# A helical minibinder against TsaE

The starting design was a 66-residue minibinder with two helices that lay against bacterial TsaE, the tRNA threonylcarbamoyladenosine biosynthesis protein. Structures and binding outcomes here all came from computed models of the interface, not from experiments.

Target sequence: MGQPGSLSWQLANERQTEAAGALLADRLAPFTEPLLLGLTGPLGAGKTTLARGLLKALGVSGRIKSPTYTLIEPYETTSGPVHHLDLYRLDHPGELEFLGLQDFLDEPGLVLVEWPEKAPVLMKRLDYEIVLAFSGERRTLRIDGSGKAASRMLASLPASFSA

Starting binder: QRRPDDRADRRYRFWMRLLERLEAYERKLRALRRDGDPEAEELYEILEEMIRHVEEKIAEVEREFQ

Folding the sequences together gives this model.
């Protein structure tokens, strides 16, 4: 029985959260197969900051913000296409039909989803789940993944974060 | 030879495909609203807002072709 892969980091501030995102981008790229990465945690725990660090490391320039009204924002990177979803405002599952989500989930590239728990269908399909939580004035970042590719990626990460 | 605006063209096609999908849903929801479905009313408002913002994204990409 293979155990699920897991890794946990302490993050002192916003800069470390961005740096953690950048490190994850480095280890996950290039996106030659479909990859679904979920970001969970309470409001203010750093999901968008992590997403911004990841996207910046993939070469996205300019203002990076969560897609409030379209629920989705596409990016073309040298490592492959990336789609950034923010489901915070999702109140009706029917809204996902508007996106044609299946088209993006089955194509090579990264789908990066904030608040994936708003859509149970996505939770079942996550290749990785990144859980951000408060720990006093700091944050914890836990990464869960399953399968051989996830185990190899997690093994390539430092056991503790020091950026 | 590599085309210099391939990325903008792909973004344009992405937004255009999304708009087409939203417009198809708009037609479906209009029929359900006529039948008095209260969930259709809420979704219609969300859909109209999404369409406005997708149209804005399309215009942004079109300006990049200038």

From the binder's first helix, Phe14 and Trp15 covered a patch that included the target's Ile72 and Pro74. Further along, the binder's Arg21, Leu22 and Tyr25 gathered around the target's Phe98, joined by Leu47 and Met50 from the binder's second helix. Each mutant carried one swap in the binder and was compared with the reference, the best design up to that point.

## 1. Tyr25Ile

Tyr25Ile was disfavored by the calculation. The first-helix tyrosine had rested against the target's Glu97 and Phe98, and the mutant could not be placed reliably. Isoleucine is shorter and lacks both ring and hydroxyl, so it probably covered this surface less well.

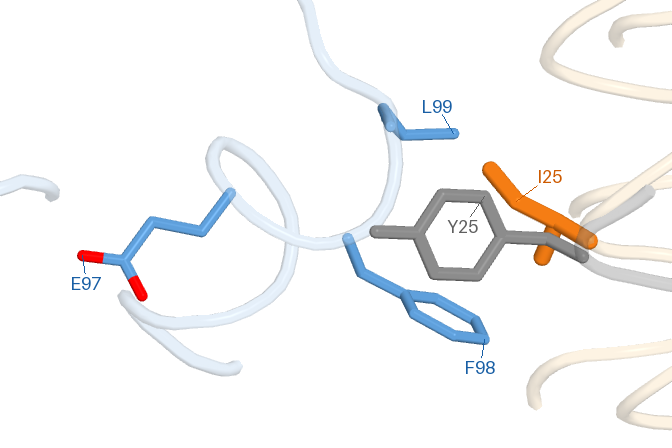
Tyr25Ile near the target's Glu97, Phe98 and Leu99, with the old side chain gray, the new one orange and target residues blue. Dashes in these pictures mark polar contacts in a single prediction; only those that persist from model to model count as bonds in the text.

## 2. Leu29Ala

The predicted effect of Leu29Ala was negative. This first-helix leucine had only grazed the target's Phe98, yet alanine left the binder's position uncertain. Even marginal nonpolar cover may have mattered here.

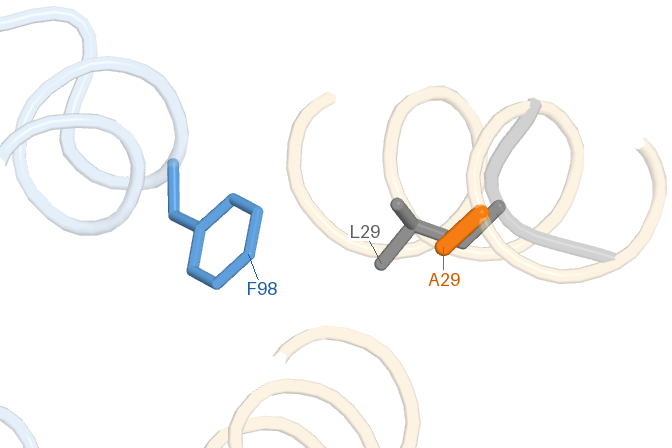
Leu29Ala, laid onto the earlier pose, beside the target's Phe98.

## 3. Glu39Gly

Glu39Gly was predicted to destabilize the complex. The second-helix glutamate had just brushed the target's His92, and no dependable pose emerged without it. Glycine can loosen a helix, but so faint a contact explained little.

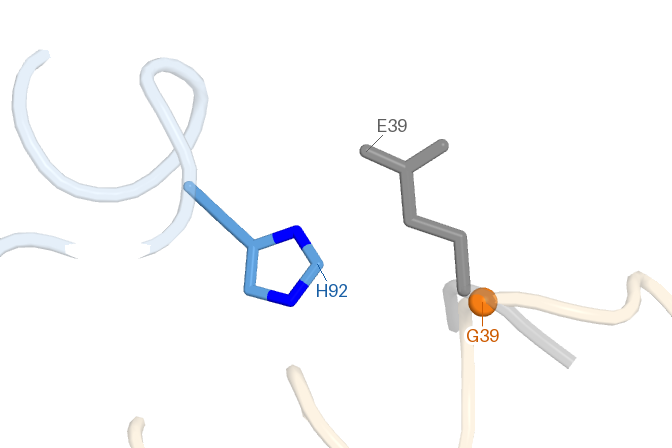
Glu39Gly, overlaid on the earlier pose, near the target's His92.

## 4. Arg21Ala

The calculation disfavored Arg21Ala. The arginine had lain against the target's Phe98 and Gly100 and formed a salt bridge with its Asp103. Alanine offers neither the reach nor the charge, which may explain why the mutant had no clear placement.

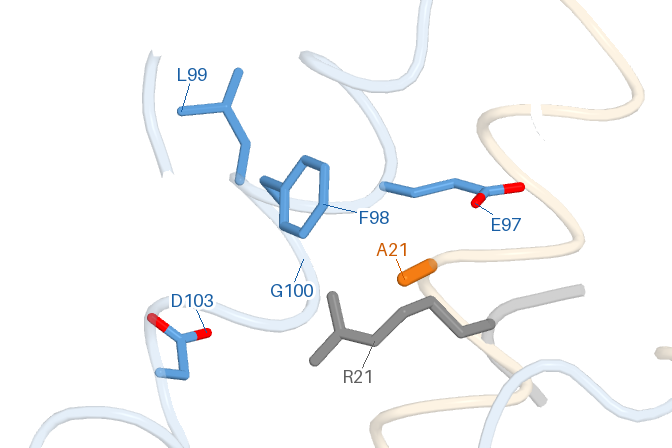
Arg21Ala with the target's Glu97 through Gly100 and Asp103.

## 5. Glu39Phe

For Glu39Phe, the predicted effect was negative. A ring replaced the glutamate that had skimmed the target's His92, and the pose became uncertain. Since glycine and phenylalanine both fared worse, the acidic group itself may have been useful.

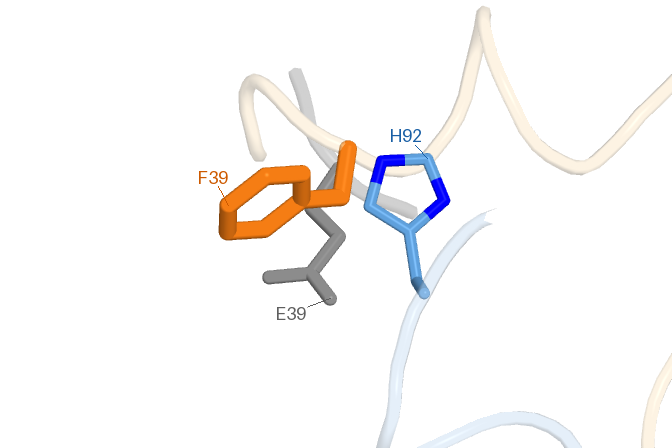
Glu39Phe beside the target's His92.

## 6. Val54Ser

Val54Ser was disfavored by the calculation. The second-helix valine had made only glancing contact with the target's Thr70, and the mutant yielded no trustworthy arrangement. Small, polar serine perhaps weakened local nonpolar packing.

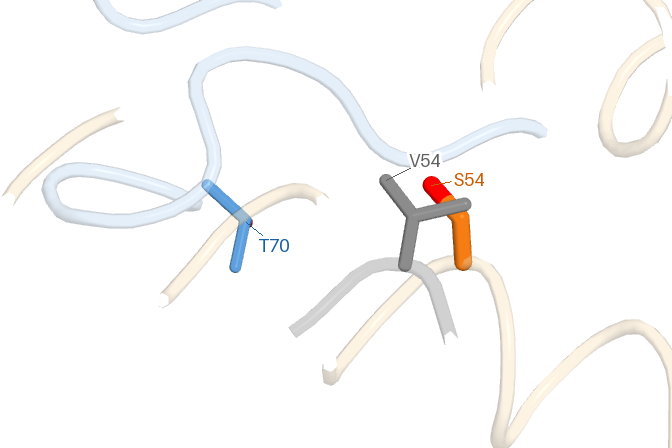
Val54Ser near the target's Thr70.

## 7. Arg21Pro

Arg21Pro was predicted to destabilize the complex. Like alanine, proline removed the side chain that had reached the target's Phe98, Gly100 and Asp103, and the placement was unresolved. Proline also lacks a backbone NH and may have distorted the helix.

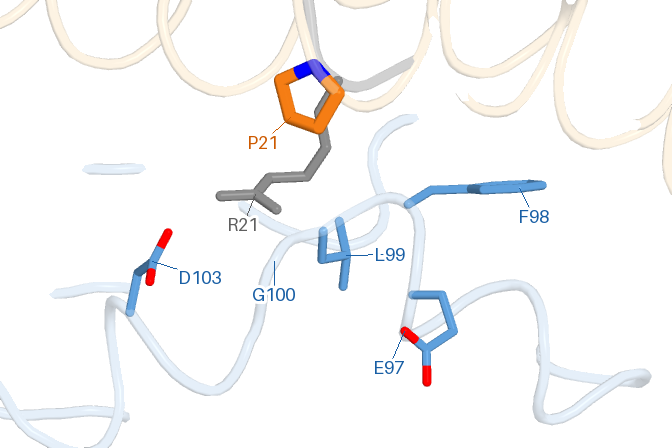
Arg21Pro, superimposed on the earlier pose, with the target's Glu97 through Gly100 and Asp103.

## 8. Glu20Gly

Glu20Gly was favored by the calculation and became the reference. Neither residue at this first-helix position touched the target consistently. Elsewhere, the binder's Glu39 took over from its Glu42 in hydrogen bonding to the target's His92 and also packed against it, while the binder's Leu43 met the target's Gly94. The benefit was presumably indirect, and the contacts did not reveal its cause.

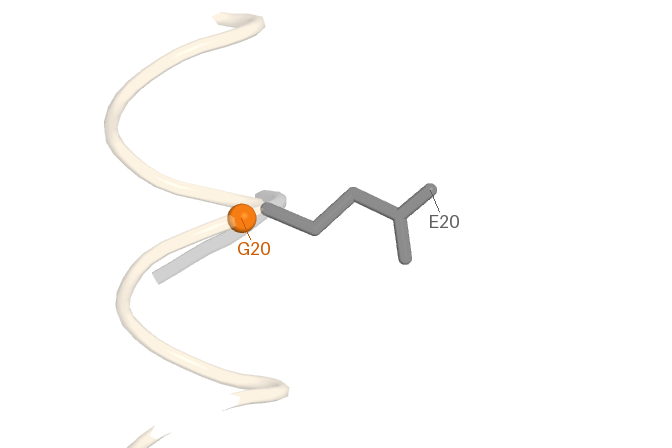
Glu20Gly, with no target residue close enough to be drawn.

## 9. Leu29Phe

The predicted effect of Leu29Phe was positive, and it joined Gly20 in the reference. Leucine had no lasting target contact by this stage, whereas phenylalanine packed against the target's Phe98. The larger ring probably closed a gap, consistent with alanine's poorer showing. The binder's Met50 also traded the target's Leu71 for Leu99, while its Glu39 and Leu43 stopped packing on the target's His92 and Gly94, respectively.

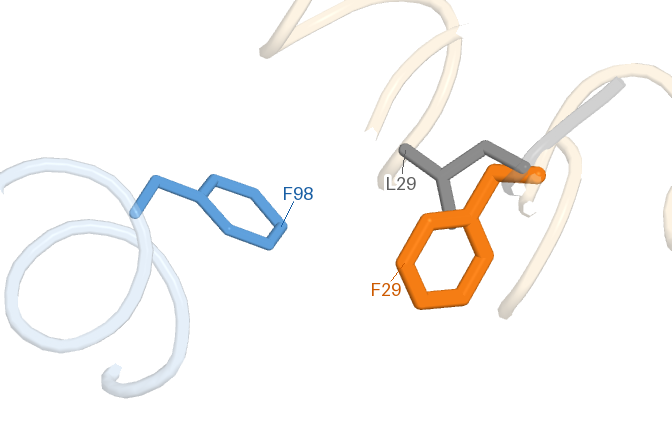
Leu29Phe beside the target's Phe98.

## 10. Arg21Ala

On the updated reference, Arg21Ala was strongly disfavored by the calculation. The arginine now hydrogen bonded to the backbone of the target's Glu97 and Phe98 and lay against its Gly100. With alanine, no convincing pose was found. The arginine's polar partners had changed, suggesting that its reach and hydrogen-bond donors mattered more than one particular salt bridge.

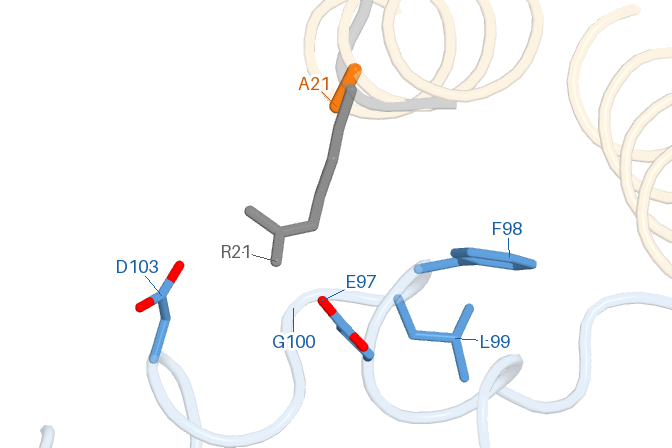
Arg21Ala, laid onto the earlier pose, with the target's Glu97 through Gly100 and Asp103.

## 11. Phe14Val

Phe14Val had a large negative predicted effect. The ring had nestled among the target's Ile72, Pro74, His83 and Phe104, and the mutant could not be positioned with confidence. Valine is also hydrophobic but was probably too short to fill that space.

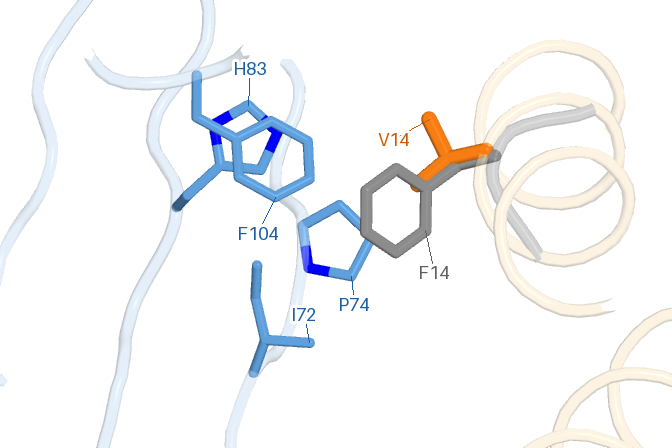
Phe14Val, overlaid on the earlier pose, among the target's Ile72, Pro74, His83 and Phe104.

## 12. Tyr25Ile

In this background, Tyr25Ile was predicted to destabilize the complex greatly. Tyrosine had packed against the target's Glu97 and Phe98 and hydrogen bonded to Glu97. Isoleucine kept only the Phe98 contact, suggesting that nonpolar bulk alone could not replace a ring with a polar tip.

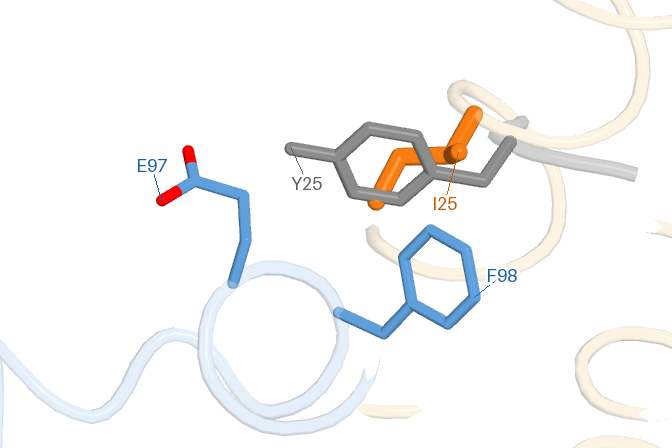
Tyr25Ile with the target's Glu97 and Phe98.

## 13. Lys57Tyr

The calculation disfavored Lys57Tyr. The second-helix lysine had formed a salt bridge with the target's Glu73, while tyrosine merely brushed the target's Thr70. The binder's Trp15 gained contact with the target's Ile72, but this apparently did not repay the lost charge pair.

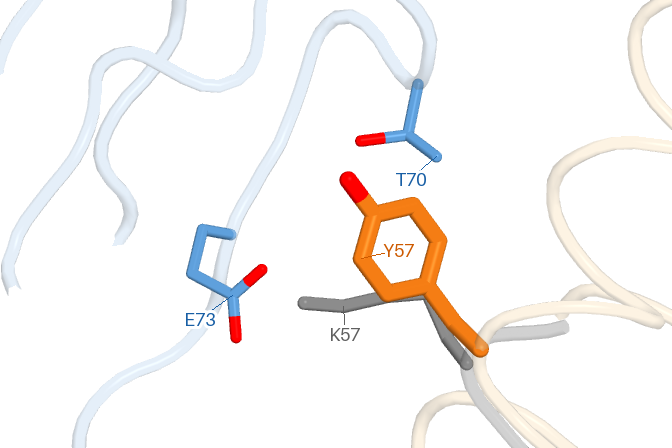
Lys57Tyr near the target's Thr70 and Glu73.

## 14. His53Asn

His53Asn was predicted to stabilize the complex and was carried forward. The second-helix histidine had leaned on the target's Tyr69, and asparagine hydrogen bonded to that residue's backbone. Its compact amide probably suited this loop better. Meanwhile, the binder's Trp15 gained the target's Ile72, and the binder's Glu39 lost its hydrogen bond to the target's His92.

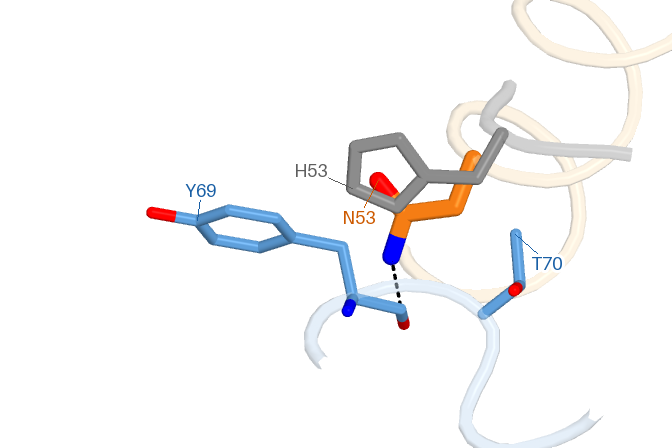
His53Asn beside the target's Tyr69 and Thr70.

## 15. Gln1Asn

Gln1Asn was essentially neutral in the calculation, so the reference stayed. Neither amide, at the tip of the binder's N-terminal loop, engaged the target steadily.

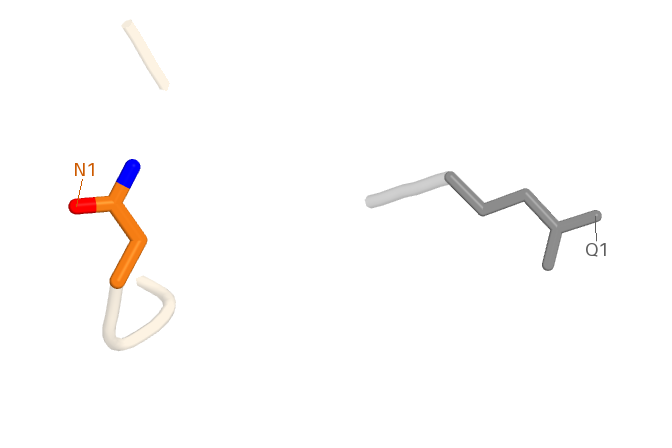
Gln1Asn, with the old binder laid onto the new pose and no target residue near enough to draw.

## 16. Phe29Tyr

The calculation favored Phe29Tyr, which entered the reference. Both rings packed against the target's Phe98, and the hydroxyl found no new partner. It may have suited a partly exposed position, though the contacts left the gain unexplained.

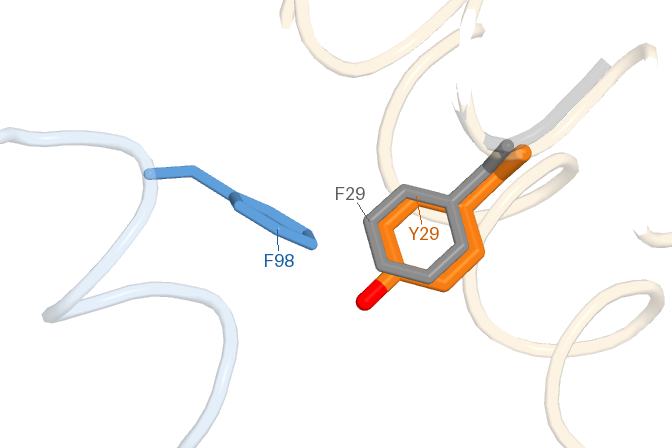
Phe29Tyr beside the target's Phe98.

## 17. Leu43Asp

The predicted effect of Leu43Asp was negative. The second-helix leucine had packed against the target's His92 and Phe98. Aspartate still touched Phe98 and hydrogen bonded to His92, while the binder's Arg21, Glu42 and Ile46 gained contacts. The cost of putting a charge beside a nonpolar ring probably outweighed these additions.

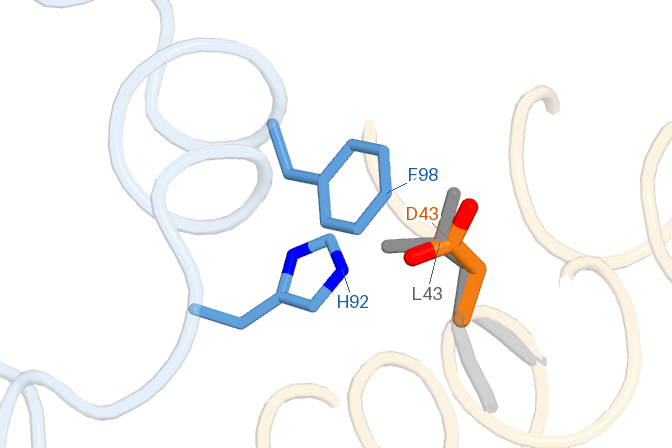
Leu43Asp with the target's His92 and Phe98.

## 18. Met50Phe

Met50Phe was strongly disfavored by the calculation. Methionine had fitted against the target's Glu95, Phe98 and Leu99, and phenylalanine exchanged Glu95 for the target's Thr70, which the binder's Lys57 also reached. The binder's Asn53 lost both its hydrogen bond and its packing with the target's Tyr69, and the binder's Trp15 lost the target's Ile72. The rigid ring seemed to displace neighbors that flexible methionine had accommodated.

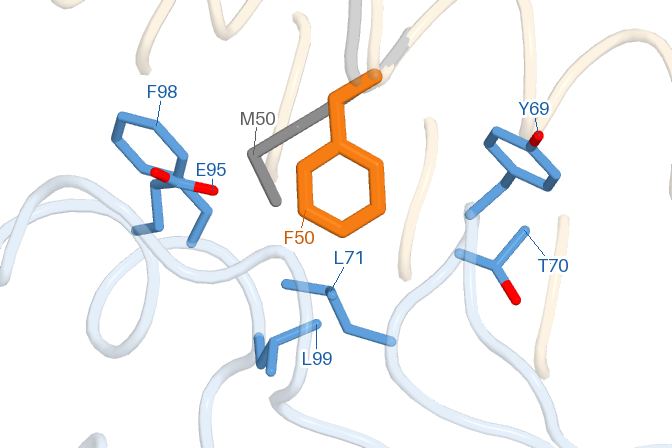
Met50Phe among the target's Tyr69, Thr70, Leu71, Glu95, Phe98 and Leu99.

## What the predictions favored for TsaE

The best design was mutant 16, combining Glu20Gly, Leu29Tyr and His53Asn. Its interface was modelled with confidence, and it was predicted to bind far better than the start.

Final binder: QRRPDDRADRRYRFWMRLLGRLEAYERKYRALRRDGDPEAEELYEILEEMIRNVEEKIAEVEREFQ

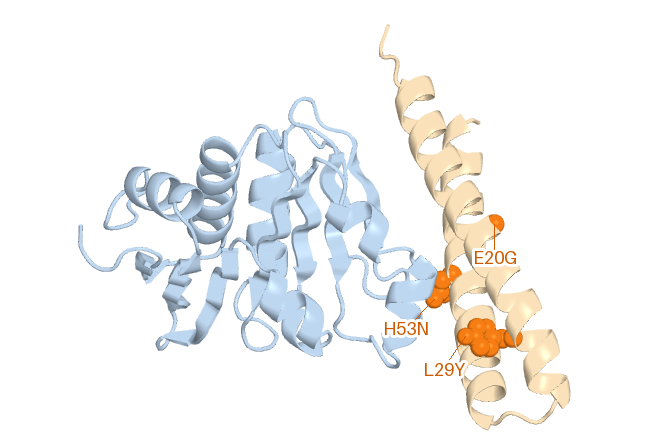
The final complex, with the target pale blue, the binder pale orange and side chains that differ from the start as orange spheres.

The predictions favored nonpolar cover around the target's Phe98, supplied by the binder's Leu22, Tyr25, Tyr29, Leu43, Leu47 and Met50. Binder position 29 did best with an aromatic ring, 43 with a nonpolar side chain and 50 with a flexible one. At the patch around the target's Ile72 and Pro74, the calculation preferred a large ring at binder position 14, with Trp15 packed alongside.

Polar groups were favored where they had defined partners: the binder's Arg21 with the backbone of the target's Glu97 and Phe98, Tyr25 with the target's Glu97, Asn53 with the backbone of the target's Tyr69, and Lys57 with the target's Glu73. Glycine at binder position 20 was also preferred, for unclear reasons.

The predictions argued against shrinking binder positions 14, 21, 25 or 29, placing an acid at 43, putting a rigid ring at 50, or giving up the positive charge at 57.